The target is the sporulation initiation factor Spo0A C-terminal domain-containing protein from Eubacteriales.

Target sequence: MDPIQECSDLHIVVERTLRRLRISGKLKGFRFLRYALTVTVKDPYRTDLITKVLYPEIAAEFSDKDTRVERAIRTAICACWDSYGRDELNKMAGYTLEKRPTNLEFIDLVAAYIRYILDR

Starting minibinder sequence: QSLGDLTFDEFMRRMRRIRRRMLAAGDDEAAFEKLEQKLYRQYMKERYEKRQAKEKKKKKKKKKKKKQ

Backbone model:
């Protein structure tokens, strides 16, 4: 696959995936998750250092604070979990999740799913 | 070694190897896709559970350090 084509496909798939998960584009967390998923798909180790690296990186990108980034992402995940987005998340996981994932668990899960559908 | 111990790249390499073996053995793509779906579910579940266990361990260490 052409690297330029792959980058275009990634942005499209990330946005489509977030909308499938019922996360509104109007939420602050939408653009933070779009960024987080994009960088994590390219480099899966990003979630290993979510507090020290990922949140500060997003905060710098959007001129915000890492604590507000964390909170906005959590709110977006709650919106997914409290909607039909939960059913879609379970499909991406391949099994039924017993409780709402943490920010880290959510980003790791969804990024792995996106890599899987792009790499097939 | 459990499936969830694999990195994503290692998992995908294993899937490609399995596909190649099955097609060489005369199985069709549908047979591979059925197996792939099963292994994907297992991989994702084990990966997720390992992440949760790792985070639980981190939380226990933090509580212990606070008491000291």
């Amino acid at each position: 696959m052409d690297p330029i084509q792959e980058c275009s496909d990634l942005h499209i798939v990330v946005e489509r995936t977030l909308r499938r998960l019922r996360i509104s584009g109007k939420l602050k967390g939408f653009r933070f998750l779009r960024y987080a998923l994009t960088v994590t798909v390219k480099d899966p180790y990003r979630t290993d250092l979510i507090t020290k690296v990922l949140y500060p990186e997003i905060a710098a990108e959007f001129s915000d604070k890492d604590t507000r980034v964390e909170r906005a992402i959590r709110t977006a995940i709650c919106a997914c979990w409290d909607s039909y987005g939960r059913d879609e998340l379970n499909k991406m996981a391949g099994y039924t999740l017993e409780k709402r994932p943490t920010n880290l668990e959510f980003i790791d899960l969804v990024a792995a799913y996106i890599r899987y559908i792009l790499d097939r | 070694q459990s499936l969830g111990d694999l990195t994503f790249d290692e998992f995908m390499r294993r899937m490609r190897r399995i596909r190649r073996r099955m097609l060489a053995a005369g199985d069709d793509e549908a047979a591979f896709e059925k197996l792939e779906q099963k292994l994907y579910r297992q991989y994702m579940k084990e990966r997720y559970e390992k992440r949760q266990a790792k985070e639980k361990k981190k939380k226990k260490k933090k509580k212990k350090k606070k008491k000291q």

All structures and binding outcomes described here are computed predictions, with no experimental measurements behind them.

## Design 1: Phe8 and Glu36

The binder received leucine in place of Phe8, in helix 1, and arginine in place of Glu36, in helix 2. Phe8 had rested against target Arg115 and Tyr116, and Glu36 had hydrogen-bonded to that tyrosine.

Predicted binding was stronger, and this became the parent sequence, the base for further mutations. Leu8 touched target Pro44, Ala112 and Arg115, while Arg36 hydrogen-bonded to the backbone of target Tyr116. Binder Arg16 gained a salt bridge to target Asp119, although binder Tyr48 and Arg51 lost polar contacts. The interface may have settled into a better fit, but neither mutation could be credited alone.

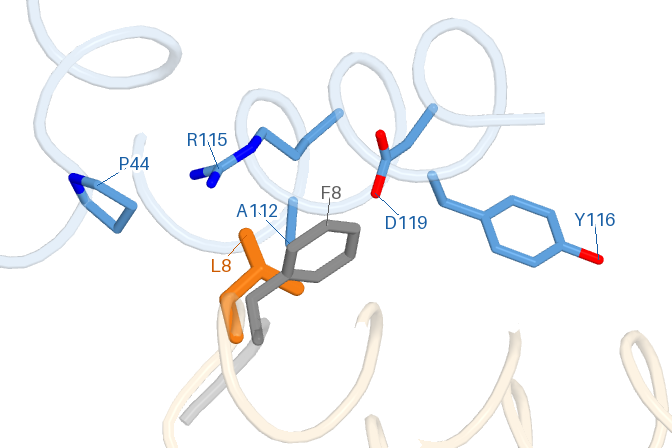
Leucine (orange) in place of binder Phe8 (gray), with target Pro44, Ala112, Arg115, Tyr116 and Asp119 in blue. Here and below, any dashes link polar atoms that lie close in one sampled model; the text counts only contacts that most of the models share.

## Design 2: Met44 and Gln52

Helix 2 took glutamate in place of Met44 and asparagine in place of Gln52. Met44 had lain against target Leu109 and Ala112; Gln52 only grazed target Glu105.

The pair was predicted to impair binding severely. No reliable pose emerged, plausibly because burying a charge against nonpolar side chains is costly.

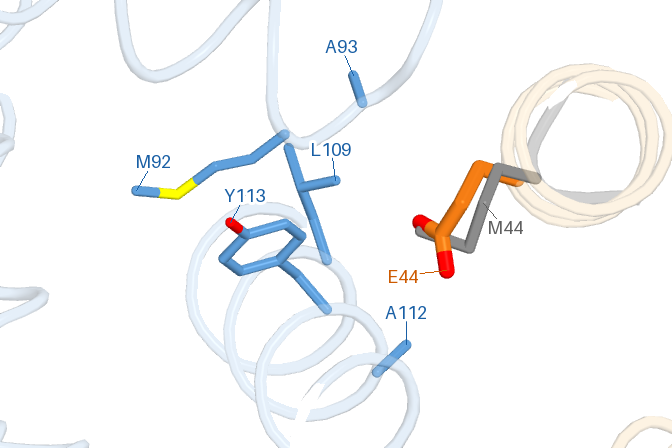
Glutamate in place of Met44, overlaid on the parent pose near target Leu109 and Ala112.

## Design 3: Gln37

Isoleucine went in place of Gln37, a helix 2 residue that brushed target Tyr116. Predicted binding was about the same, and the parent sequence stayed. Isoleucine made equally marginal contact, suggesting a peripheral position.

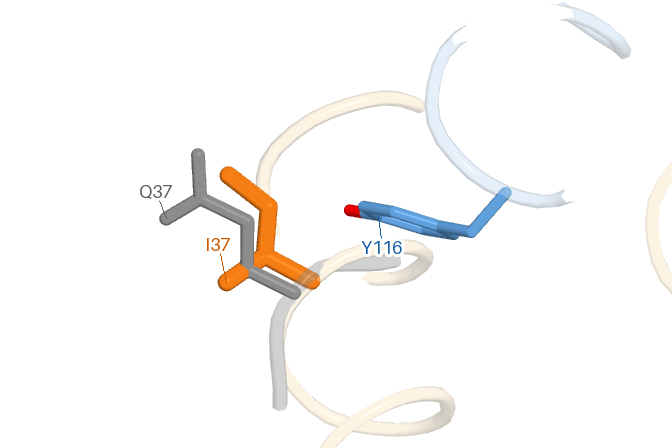
Isoleucine in place of Gln37, with target Tyr116.

## Design 4: Tyr40

This design put phenylalanine in place of Tyr40, which had reached from helix 2 to target Tyr113 and Tyr116 and hydrogen-bonded to the backbone of target Met92.

The mutation was expected neither to help nor to hurt, and was not kept. That hydrogen bond disappeared, but the ring still met both tyrosines and added target Ala112, while binder Glu33 hydrogen-bonded to target Tyr116. The hydroxyl therefore seemed dispensable.

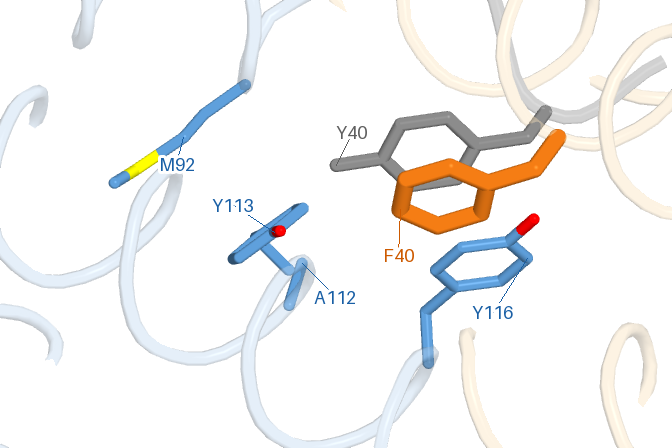
Phenylalanine in place of Tyr40, with target Met92, Ala112, Tyr113 and Tyr116.

## Design 5: Arg47

Leucine was tried in place of Arg47, a helix 2 salt-bridge partner of target Asp108. Predicted binding was far weaker. Leu47 found no lasting contact, and binder Tyr40 lost touch with target Tyr113. A short nonpolar side chain apparently could not substitute for the charge pair.

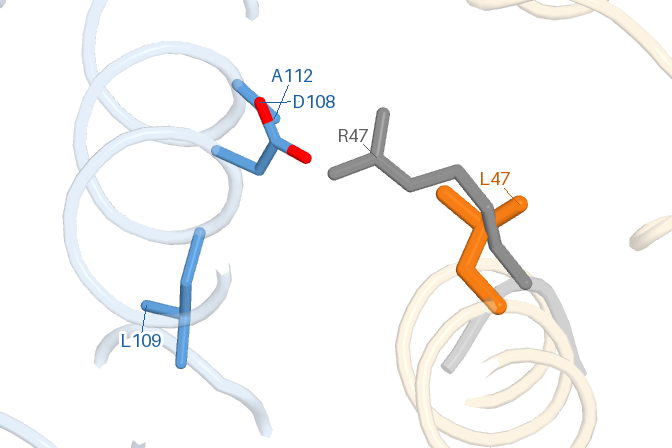
Leucine in place of Arg47, with target Asp108, Leu109 and Ala112.

## Design 6: Arg36 and Arg47

The binder took phenylalanine in place of Arg36 and lysine in place of Arg47. These arginines had engaged target Tyr116 and Asp108, respectively.

Together the mutations were expected to hurt binding badly, and the binder could not be placed with confidence. Phenylalanine's ring cannot replace arginine's hydrogen bond, and lysine keeps the charge with less reach; either could have mattered.

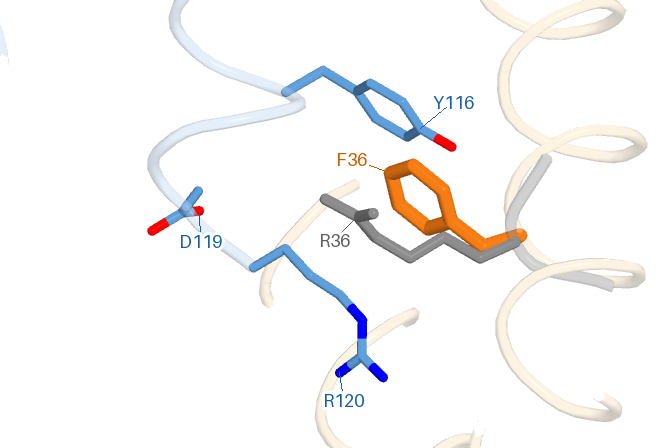
Phenylalanine in place of Arg36, overlaid on the parent pose near target Tyr116, Asp119 and Arg120.

## Design 7: Glu29 and Tyr40

Helix 2 received aspartate in place of Glu29, which had no stable target contact, and glutamate in place of Tyr40, which touched target Met92, Tyr113 and Tyr116.

Predicted binding was much weaker, with no trustworthy pose. Trading a ring for a charge beside the target's tyrosines was the likelier cause, though it was not tested alone.

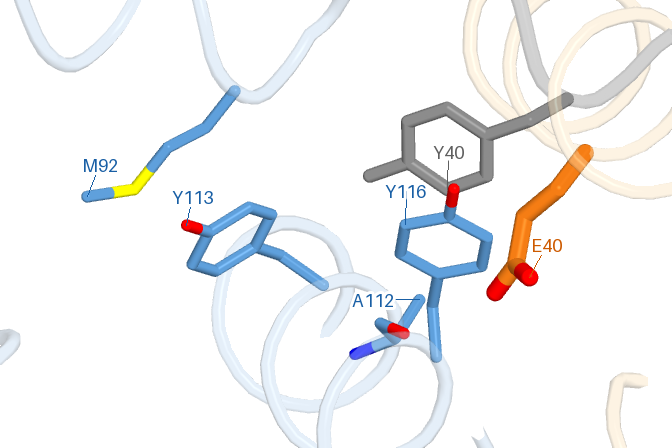
Glutamate in place of Tyr40, with target Met92, Tyr113 and Tyr116.

## Design 8: Arg47

Asparagine went in place of Arg47, the partner of target Asp108. This was predicted to impair binding. Asn47 made no persistent contact, and binder Arg51 also lost its bridge to that aspartate. Polarity without length or positive charge seemed insufficient.

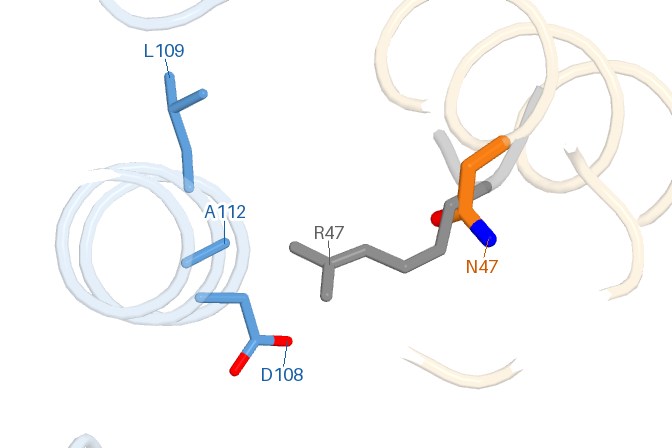
Asparagine in place of Arg47, with target Asp108, Leu109 and Ala112.

## Design 9: Phe32 and Tyr48

Helix 2 took isoleucine in place of Phe32, which had no regular target contact, and histidine in place of Tyr48, which leaned on target Tyr95.

The pair was expected to help binding, and both joined the parent sequence. His48 kept the contact with target Tyr95 and added a hydrogen bond to it, Ile32 stayed unengaged, and binder Met12 lost contact with target Arg115. The new bond was a plausible reason, although an indirect effect of Ile32 remained possible.

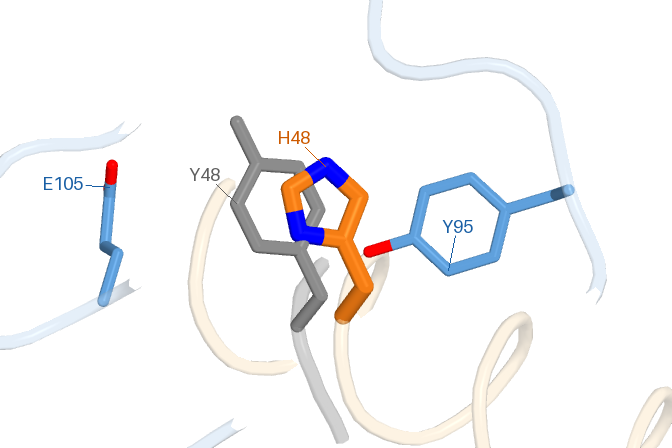
Histidine in place of Tyr48, with target Tyr95 and Glu105.

## Design 10: Met12

Leucine was tried in place of Met12, which extended from helix 1 to target Tyr116 and Asp119. Predicted binding was stronger, and the mutation was carried forward. Leu12 lay against target Arg115 and Asp119, while binder Met44 lost contact with target Leu109. The less flexible leucine may have fitted better, but the contacts did not clearly explain the gain.

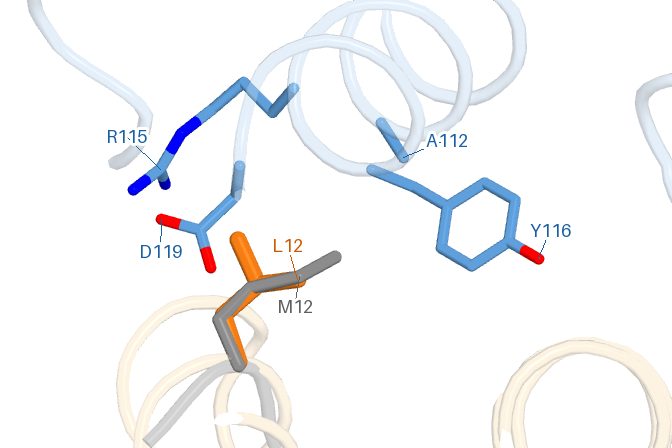
Leucine in place of Met12, with target Arg115, Tyr116 and Asp119.

## Design 11: Arg20 and Asp28

This design put lysine in place of Arg20, in helix 1, and serine in place of Asp28, in a loop. Neither original residue consistently touched the target. Predicted binding hardly changed, and the parent sequence stood. The replacements also lacked target partners, which probably explained the tolerance.

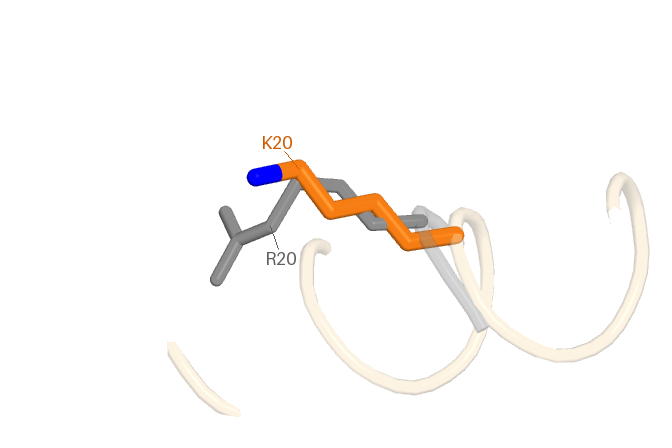
Lysine in place of Arg20, with no target residue close enough to draw.

## Design 12: Arg16 and Arg36

The binder received asparagine in place of Arg16, in helix 1, and tyrosine in place of Arg36. Arg16 had formed a salt bridge with target Asp119, and Arg36 had hydrogen-bonded to the target backbone at Tyr116 and Asp119.

The combination was predicted to impair binding greatly. Asn16 offered target Asp119 only a hydrogen bond, and Tyr36 touched target Tyr116 and Arg120 without bonding to the backbone. Losing either arginine's interactions could have been responsible.

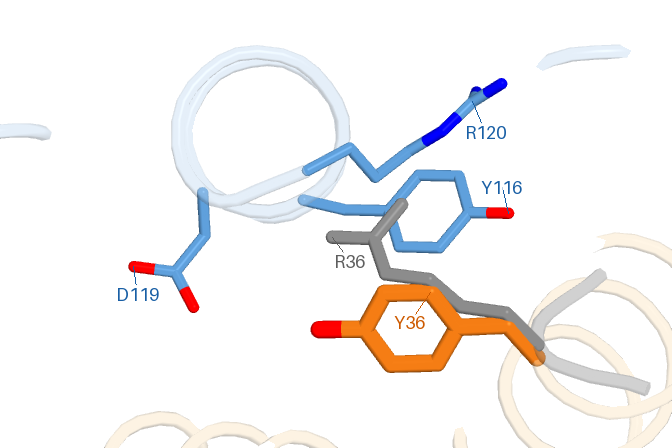
Tyrosine in place of Arg36, with target Tyr116, Asp119 and Arg120.

## Design 13: Glu33 and Lys56

Helix 2 took glutamine in place of Glu33, which was salt-bridged to target Arg120, and alanine in place of Lys56, which had no lasting target partner.

Predicted binding was essentially unchanged, and neither mutation was kept. Gln33 merely skimmed target Tyr116 and Ala56 stayed free, so the salt bridge seemed to contribute little.

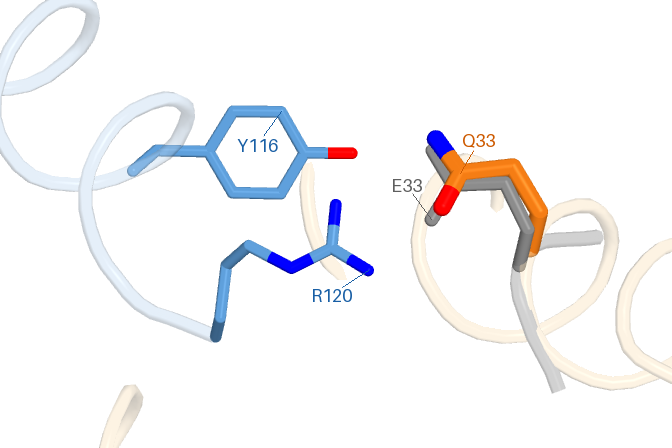
Glutamine in place of Glu33, with target Tyr116 and Arg120.

## Design 14: Tyr40

Lysine went in place of Tyr40, the ring contacting target Met92, Tyr113 and Tyr116. The mutation was expected to hurt binding severely. Lys40 preserved the backbone bond to target Met92 and contact with Tyr116, but lost Tyr113. Among other shifts, binder His48 lost its hydrogen bond to target Tyr95. Since phenylalanine had been tolerated, aromatic packing appeared to be this position's main job.

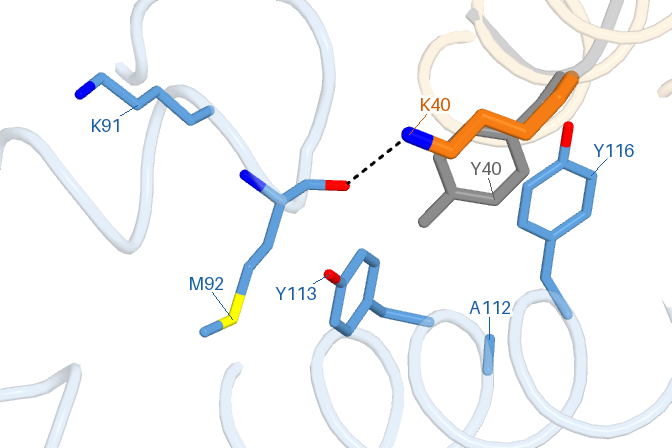
Lysine in place of Tyr40, with target Met92, Tyr113 and Tyr116.

## Design 15: Asp9

Isoleucine was tried in place of Asp9, the helix 1 salt-bridge partner of target Arg115. Predicted binding was far weaker. No dependable pose remained, suggesting that this charge pair helped position the helix.

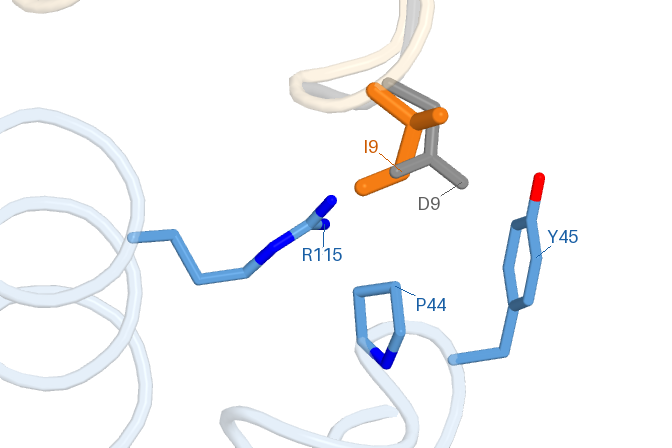
Isoleucine in place of Asp9, overlaid on the parent pose near target Pro44, Tyr45 and Arg115.

## Design 16: Leu12 and Arg36

This design put methionine in place of Leu12, which touched target Arg115 and Asp119, and aspartate in place of Arg36, which bonded to the target backbone close to the positively charged target Arg120.

Predicted binding was weaker. Met12 returned to target Tyr116 and Asp119, while Asp36 hydrogen-bonded to target Tyr116 and formed a salt bridge with target Arg120. That charge pair apparently did not compensate for giving up leucine, the backbone bonds, or both.

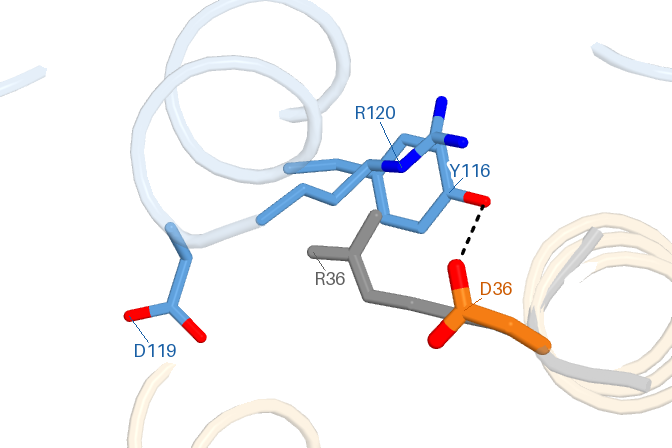
Aspartate in place of Arg36, with target Tyr116, Asp119 and Arg120.

## What the target wants

Design 10 was the best overall, with far stronger predicted binding than the start and a confidently modelled interface. It carried the new residues Leu8, Leu12, Ile32, Arg36 and His48.

Final sequence: QSLGDLTLDEFLRRMRRIRRRMLAAGDDEAAIEKLRQKLYRQYMKERHEKRQAKEKKKKKKKKKKKKQ

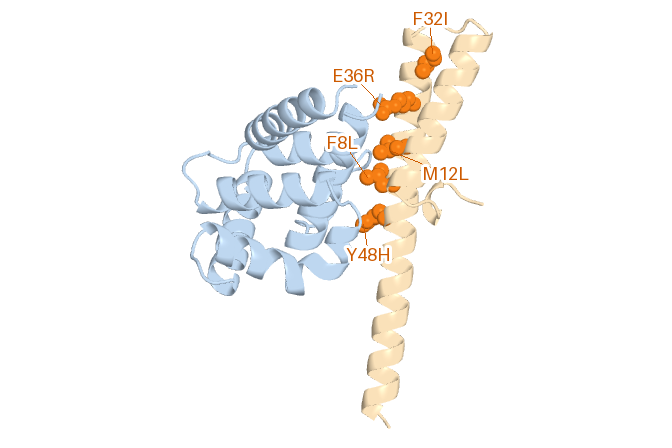
The final complex, with the target pale blue, the binder pale orange and the mutated side chains as orange spheres.

On binder helix 1, the predictions favored an acidic residue at position 9 facing target Arg115, and leucine over methionine at 12. On helix 2, they favored an aromatic ring at 40 against target Tyr113 and Tyr116, and arginine at 47 reaching target Asp108.

Less certainly, because these mutations came in pairs, they favored leucine at 8 and a nonpolar side chain at 44 near target Ala112, arginines at 16 and 36 for target Asp119 and the nearby backbone, and histidine at 48 beside target Tyr95.

The predictions argued against charge at binder position 40 and probably 44, and against removing it at 9 or 47. Mutations tried at 20, 28, 33, 37 and 56 made little difference, and a salt bridge to target Arg120 brought no evident benefit.